The starting design is a 90-residue minibinder against the CRISPR-associated endoribonuclease Cas2.

Target sequence: MRNRYIVAYDVSDGKRLRRVFKKMNGFGDALQYSVFACDLSSKERVLMEEALTEIINLKEDRVIIIDIGPVEGRGGGVMRTLGRQTSPREREALVV

Starting binder: MAEKVSWSSARFALDLALYGVEYIPEYDLPREFKIEIVDFIISELENVIKILENGGVEGFSGDEEEYKEFLEEAKETLEKLKELREELLS

The binder lays two helices and their connecting loop across the target's strands. Helix 1 runs from target D10 past Q32 to L31, the loop lies against target I68 and R74, and helix 2 covers target I64, I66 and M79 and reaches R62.

All structures and binding outcomes here are computational estimates, and none has been measured. Each variant is built on the incumbent, the best design so far. Residues belong to the binder unless marked as the target's.

## Variant 1: S8T/L18I/F33Q

S8 hydrogen-bonds to the backbone of target V11, L18 touches target Q32, and F33 in helix 2 rests on target I66, G77, V78 and M79. Replacing all three likely gives a much poorer binder than the incumbent.

T8 and I18 keep their predecessors' contacts, but Q33 only grazes target G77, and D28 loses its salt bridge to target R74. Removing an aromatic ring from a nonpolar patch is the plausible cause, though the replacements are not separated.

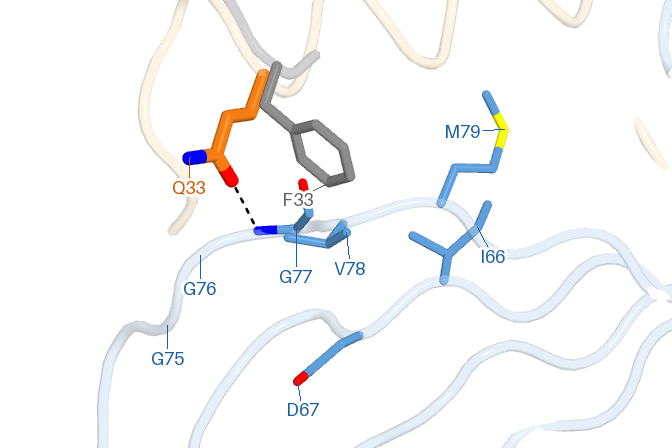
F33Q near target I66, G77, V78 and M79, with the old side chain gray, the new one orange and the target blue. These views use one predicted model apiece and draw its polar contacts as dashes; some don't hold up in repeat predictions, and the text doesn't count them.

## Variant 2: S9R

S9 in helix 1 hydrogen-bonds to target D10. As long as S9R is included, the binder is expected to underperform the incumbent.

R9 touches target D10 without that bond and brings positive charge close to target R62 and R84. A small hydroxyl probably suits this partly basic site better.

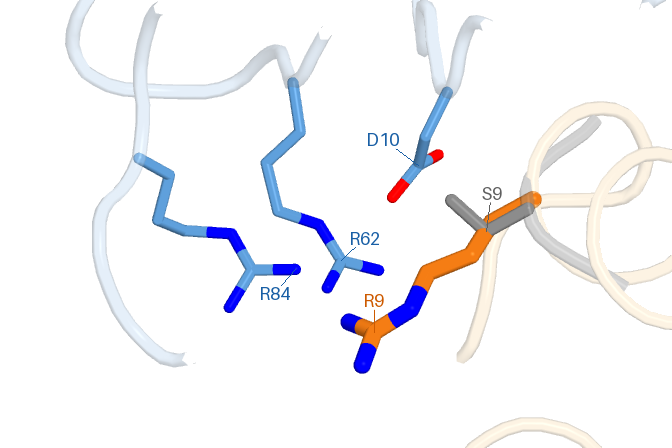
S9R with target D10, R62 and R84.

## Variant 3: P30R

P30 in the loop sits against target G76. With P30R, the binder is predicted to hold the target about as tightly as the incumbent does.

R30 merely brushes target G77, while Y27 picks up target I6. The proline's contact seems to contribute little.

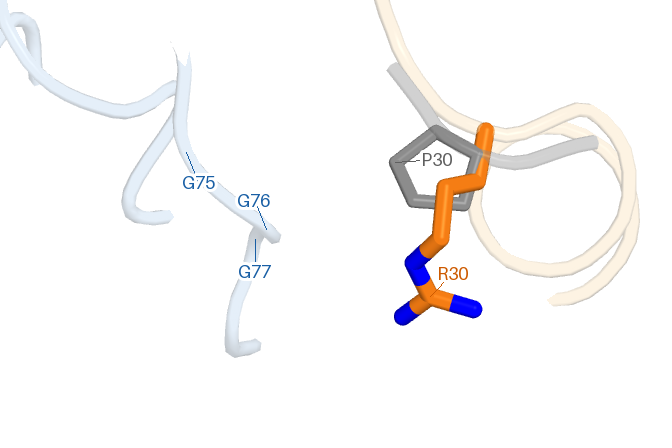
P30R beside target G75, G76 and G77.

## Variant 4: L29R

Loop residue L29 leans on target I68. Following L29R, the target should be bound about as well as by the incumbent, according to the model.

R29 retains target I68, touches R74, and hydrogen-bonds to the target backbone at I68, P70, G73 and G75. F33 trades target M79 for I68. The new bonds may only repay the cost of desolvating and immobilizing an arginine.

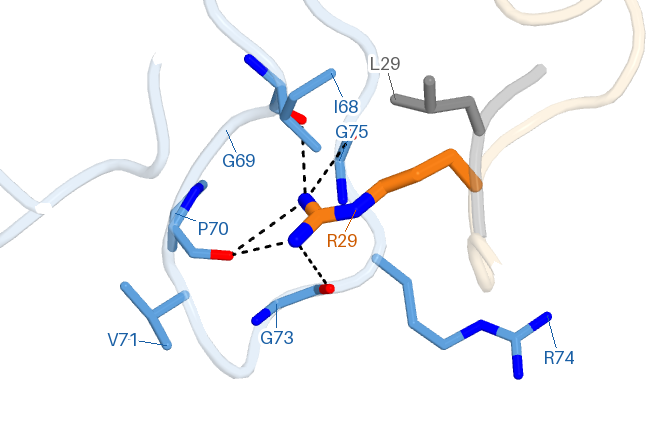
L29R among target I68, P70, G73, R74 and G75.

## Variant 5: Y19W

Y19 in helix 1 contacts target I6, L31 and V35. In comparison to the incumbent, the binder carrying Y19W shows a predicted gain in affinity.

W19 keeps target I6 and V35 and exchanges L31 for I66. The larger indole probably covers this hydrophobic stretch of sheet more fully. Y19W joins the incumbent.

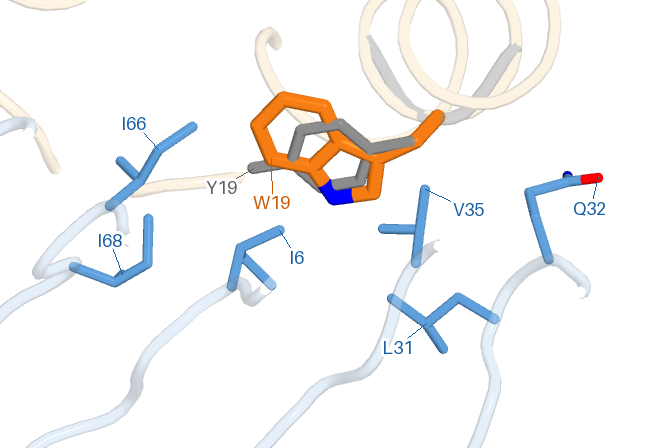
Y19W with target I6, L31, V35 and I66.

## Variant 6: E44Y

E44 in helix 2 forms a salt bridge with target R62. The E44Y replacement compromises computed affinity.

Y44 lies against target R62 and hydrogen-bonds to it and to target D10. These neutral contacts apparently do not make up for the lost charge pair.

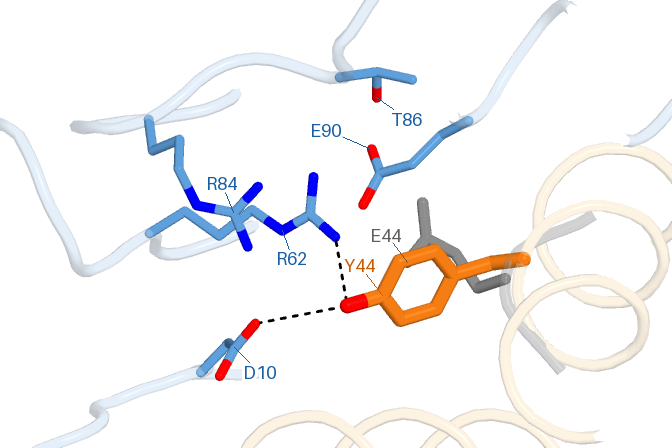
E44Y near target D10, R62 and R84.

## Variant 7: F33W

F33 covers target I66, G77, V78 and M79. F33W likely makes a far poorer binder than the incumbent.

The binder shifts on the target, W33 ends up against target P88, and F40 loses target M79. The indole may be too bulky for the original site. Together with variant 1, this suggests a need for both nonpolar character and the right size.

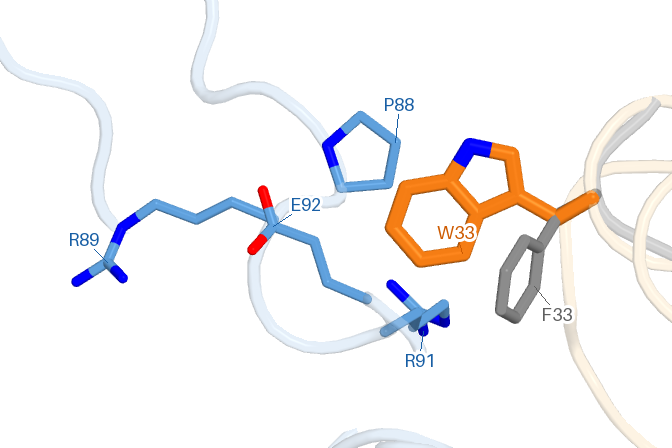
F33W near target P88, R89 and R91, with the old binder laid onto the new pose.

## Variant 8: S9K/F40Y/E44W

S9 bonds to target D10, F40 in helix 2 contacts target I64, M79 and T86, and E44 pairs with target R62. With these replacements included, the binder is expected to fall far short of the incumbent.

K9 makes a salt bridge with target D10, but Y40 retains only target I64, and W44 touches target R62 without pairing with its charge. The losses along helix 2 could explain the result, though no single replacement can be blamed.

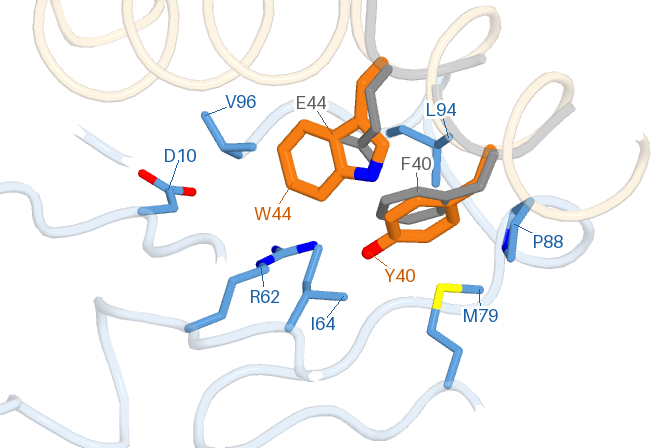
F40Y and E44W near target R62, I64 and M79.

## Variant 9: E36Q

E36 in helix 2 has only glancing contact with target M79. With E36Q, modelled binding is much like the incumbent's.

Q36 is equally peripheral, so the charge here probably matters little. D28 loses its packing against target R74 at no evident cost.

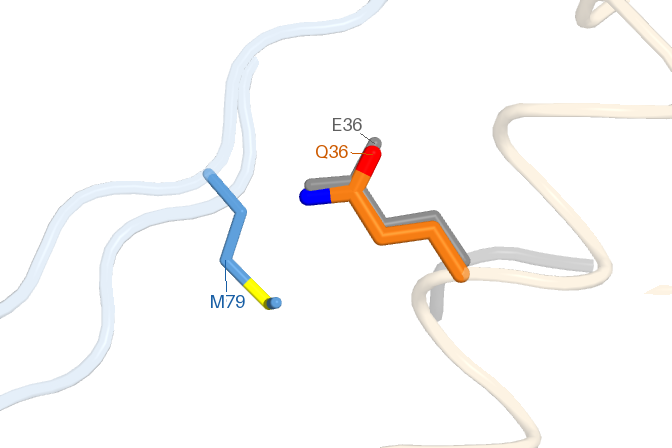
E36Q beside target M79.

## Variant 10: S9D/D15N/Y27F

S9 bonds to target D10. D15 in helix 1 touches target Q32 and hydrogen-bonds to the backbone of target S34, while Y27 in the loop rests on target I68. Following these replacements, the target is predicted to be bound far worse than by the incumbent.

The complex has no reliable placement, so new contacts cannot be read. D9 might repel target D10, and N15 might accept backbone hydrogen bonds less well, but both are conjecture.

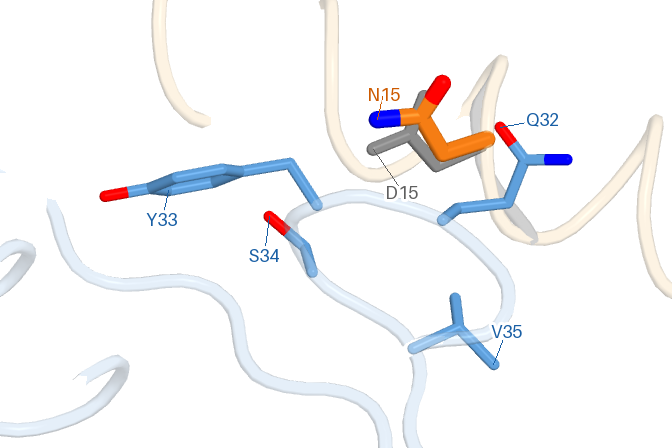
D15N near target Q32, Y33 and S34, with the variant laid onto the earlier design's pose.

## Variant 11: S6H

S6, just before helix 1, skims target S12. Compared with the incumbent, the binder carrying S6H shows essentially no change in computed affinity.

H6 contacts target S12 more fully, and S8 moves its hydrogen bond from target V11 to D10. This edge of the interface seems to accept alternative arrangements.

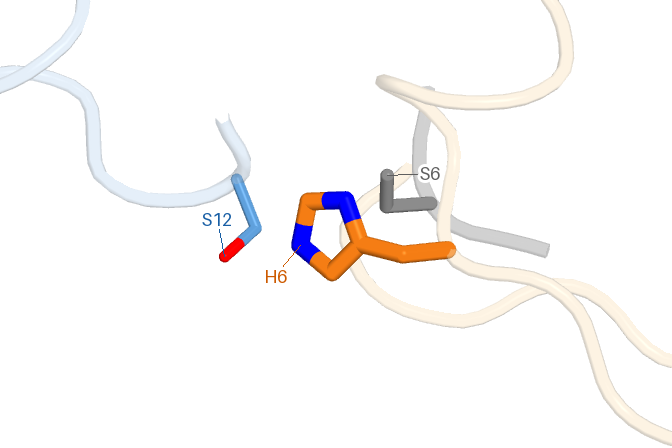
S6H beside target S12.

## Variant 12: F12M/D15S/L16F

In helix 1, F12 lies on target A8, Y9, D10 and I64, D15 engages target Q32 and S34, and L16 lightly touches target A8 and V35. The combined replacement severely compromises predicted affinity.

No dependable pose emerges. Serine may be too short to reach the backbone of target S34, or F16 may crowd the sheet; their effects cannot be separated from that of M12.

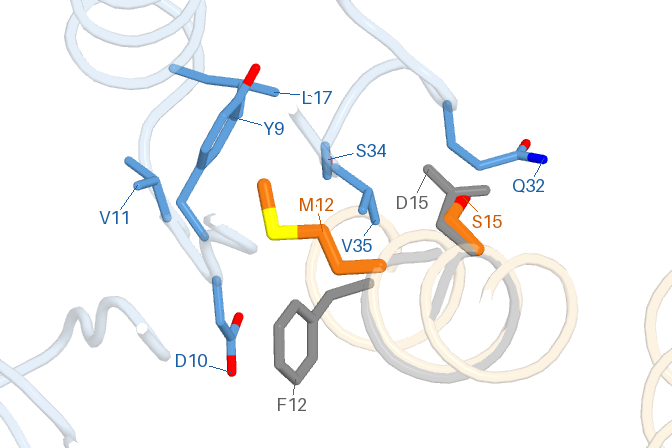
F12M and D15S near target Y9, D10, Q32 and S34, with the variant laid onto the earlier design's pose.

## Variant 13: D28N

D28 in the loop touches target R74 and forms a salt bridge with it. D28N likely leaves the binder on par with the incumbent.

N28 keeps the contact without the charge pairing. This bridge to a target loop appears dispensable, unlike the one from E44 to target R62.

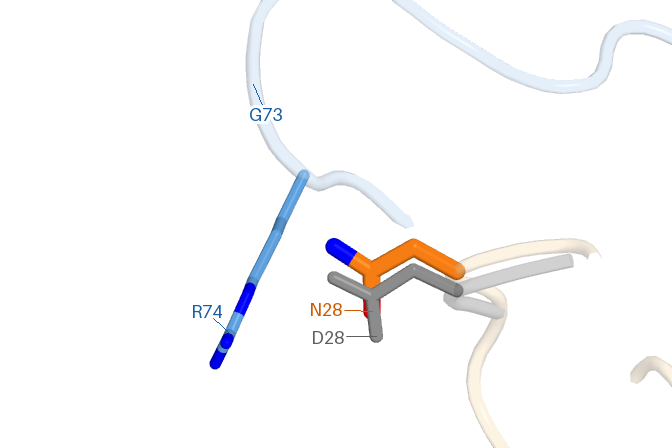
D28N with target G73 and R74.

## Variant 14: F12M/L29I/K50R

F12 sits on target A8, Y9, D10 and I64, L29 contacts target I68, and K50 in helix 2 has no persistent partner on the target. With these replacements included, the binder is expected to outbind the incumbent.

M12 and I29 keep the same partners, and R50 still makes no lasting contact. S8 switches from target V11 to D10, the S9 backbone also bonds to target D10, and F33 loses target M79. Flexible methionine may let helix 1 settle better, but similar bonds in variant 11 bring no gain, so the contacts leave the cause open. All three replacements join the incumbent. M12 is evidently tolerable here, which points toward D15S or L16F in variant 12.

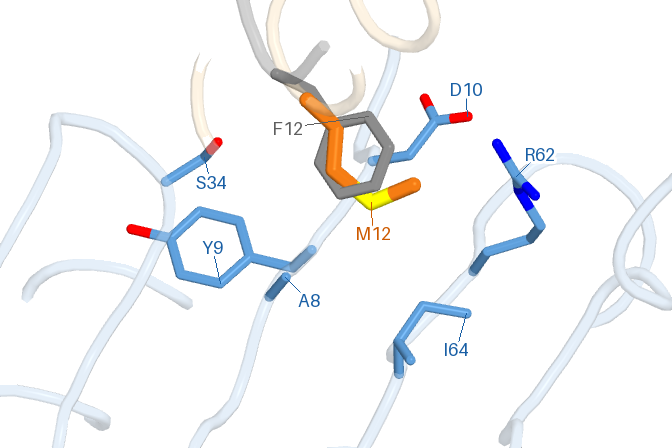
F12M with target A8, Y9, D10 and I64.

## Variant 15: W19H

W19 spans target I6, V35 and I66. With W19H, the binder is predicted to hold the target much more loosely.

The model finds no trustworthy pose. Histidine, smaller and more polar than tryptophan or tyrosine, probably covers this hydrophobic patch poorly.

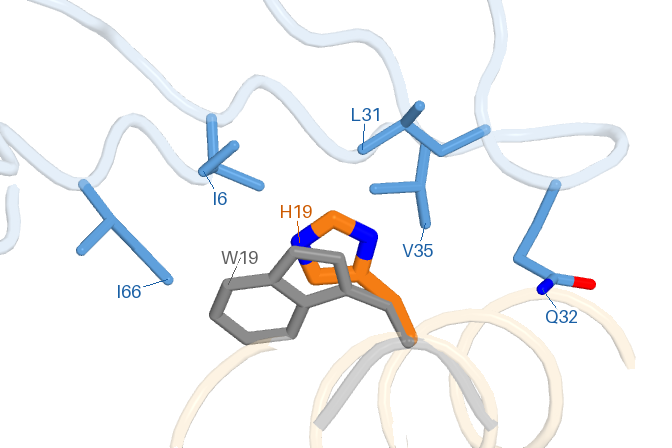
W19H near target I6, V35 and I66, with the variant laid onto the earlier design's pose.

## Variant 16: Y27L

Y27 rests against target I68. Following Y27L, the target is expected to be bound worse than by the incumbent.

L27 still reaches target I68, but W19 loses target I66, Y23 loses target L31, and F40 loses target T86. The tyrosine may help hold the surrounding interface in position.

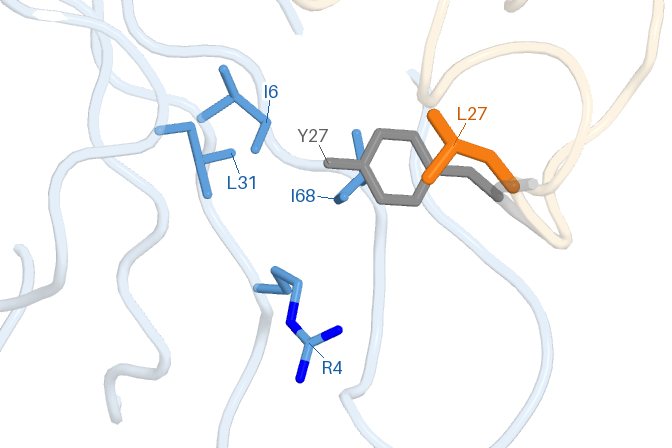
Y27L near target I6, L31 and I68.

## Variant 17: L16D

L16 in helix 1 contacts target A8. In comparison to the incumbent, the binder carrying L16D shows a large loss of predicted affinity.

The binder cannot be placed with confidence. Burying a carboxylate against nonpolar sheet is probably costly, and aspartate may also weaken the helix.

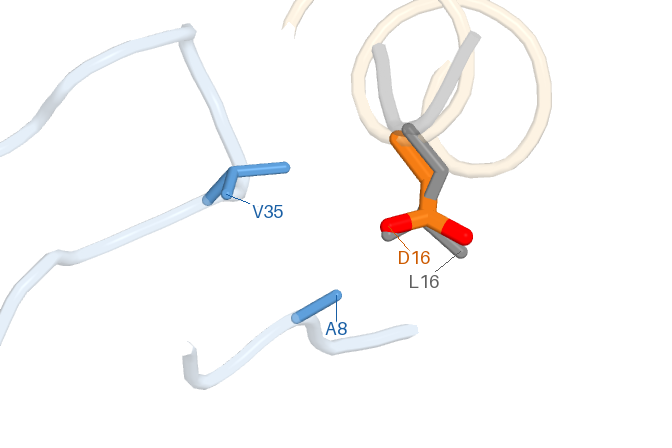
L16D near target A8 and V35, with the variant laid onto the earlier design's pose.

## The resulting design

The best design is variant 14, which carries F12M/Y19W/L29I/K50R relative to the start. It is predicted to bind far better than the starting design, and its modelled interface is confident.

Final binder: MAEKVSWSSARMALDLALWGVEYIPEYDIPREFKIEIVDFIISELENVIRILENGGVEGFSGDEEEYKEFLEEAKETLEKLKELREELLS

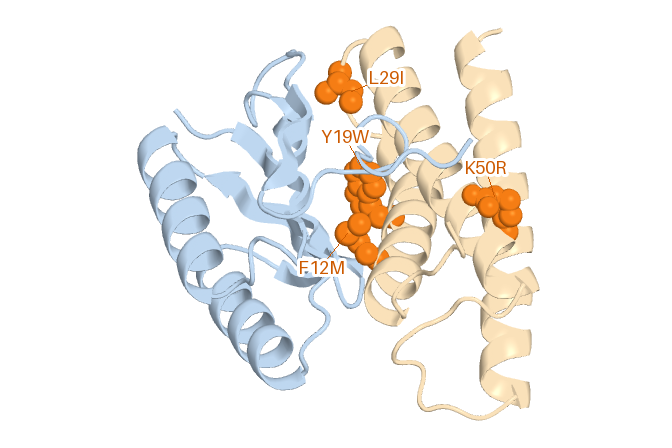
The whole final complex, with the target pale blue, the binder pale orange and the side chains that differ from the start as orange spheres.

## What this target wants

The predictions favor well-fitted nonpolar side chains over the target's sheet. Position 19 does best with tryptophan, across target I6, V35 and I66. Position 33 favors phenylalanine on target I66, G77 and V78, position 16 leucine over target A8, and position 27 tyrosine at target I68. M12, I29, I37 and F40 complete this surface, although their individual contributions are not isolated.

Around it, the predictions favor serine at 9 for target D10 and glutamate at 44 for target R62. D15, which bonds to target Y33 and S34, seems worth keeping, though it is only ever replaced in combination. Positions 6, 28, 29, 30 and 36 tolerate the single replacements tried, and extra hydrogen bonds need not improve predicted binding.

The predictions argue against arginine at 9, a negative charge at 16, a small polar ring at 19, leucine at 27, extra bulk or probably a polar side chain at 33, and an aromatic in place of the acid at 44.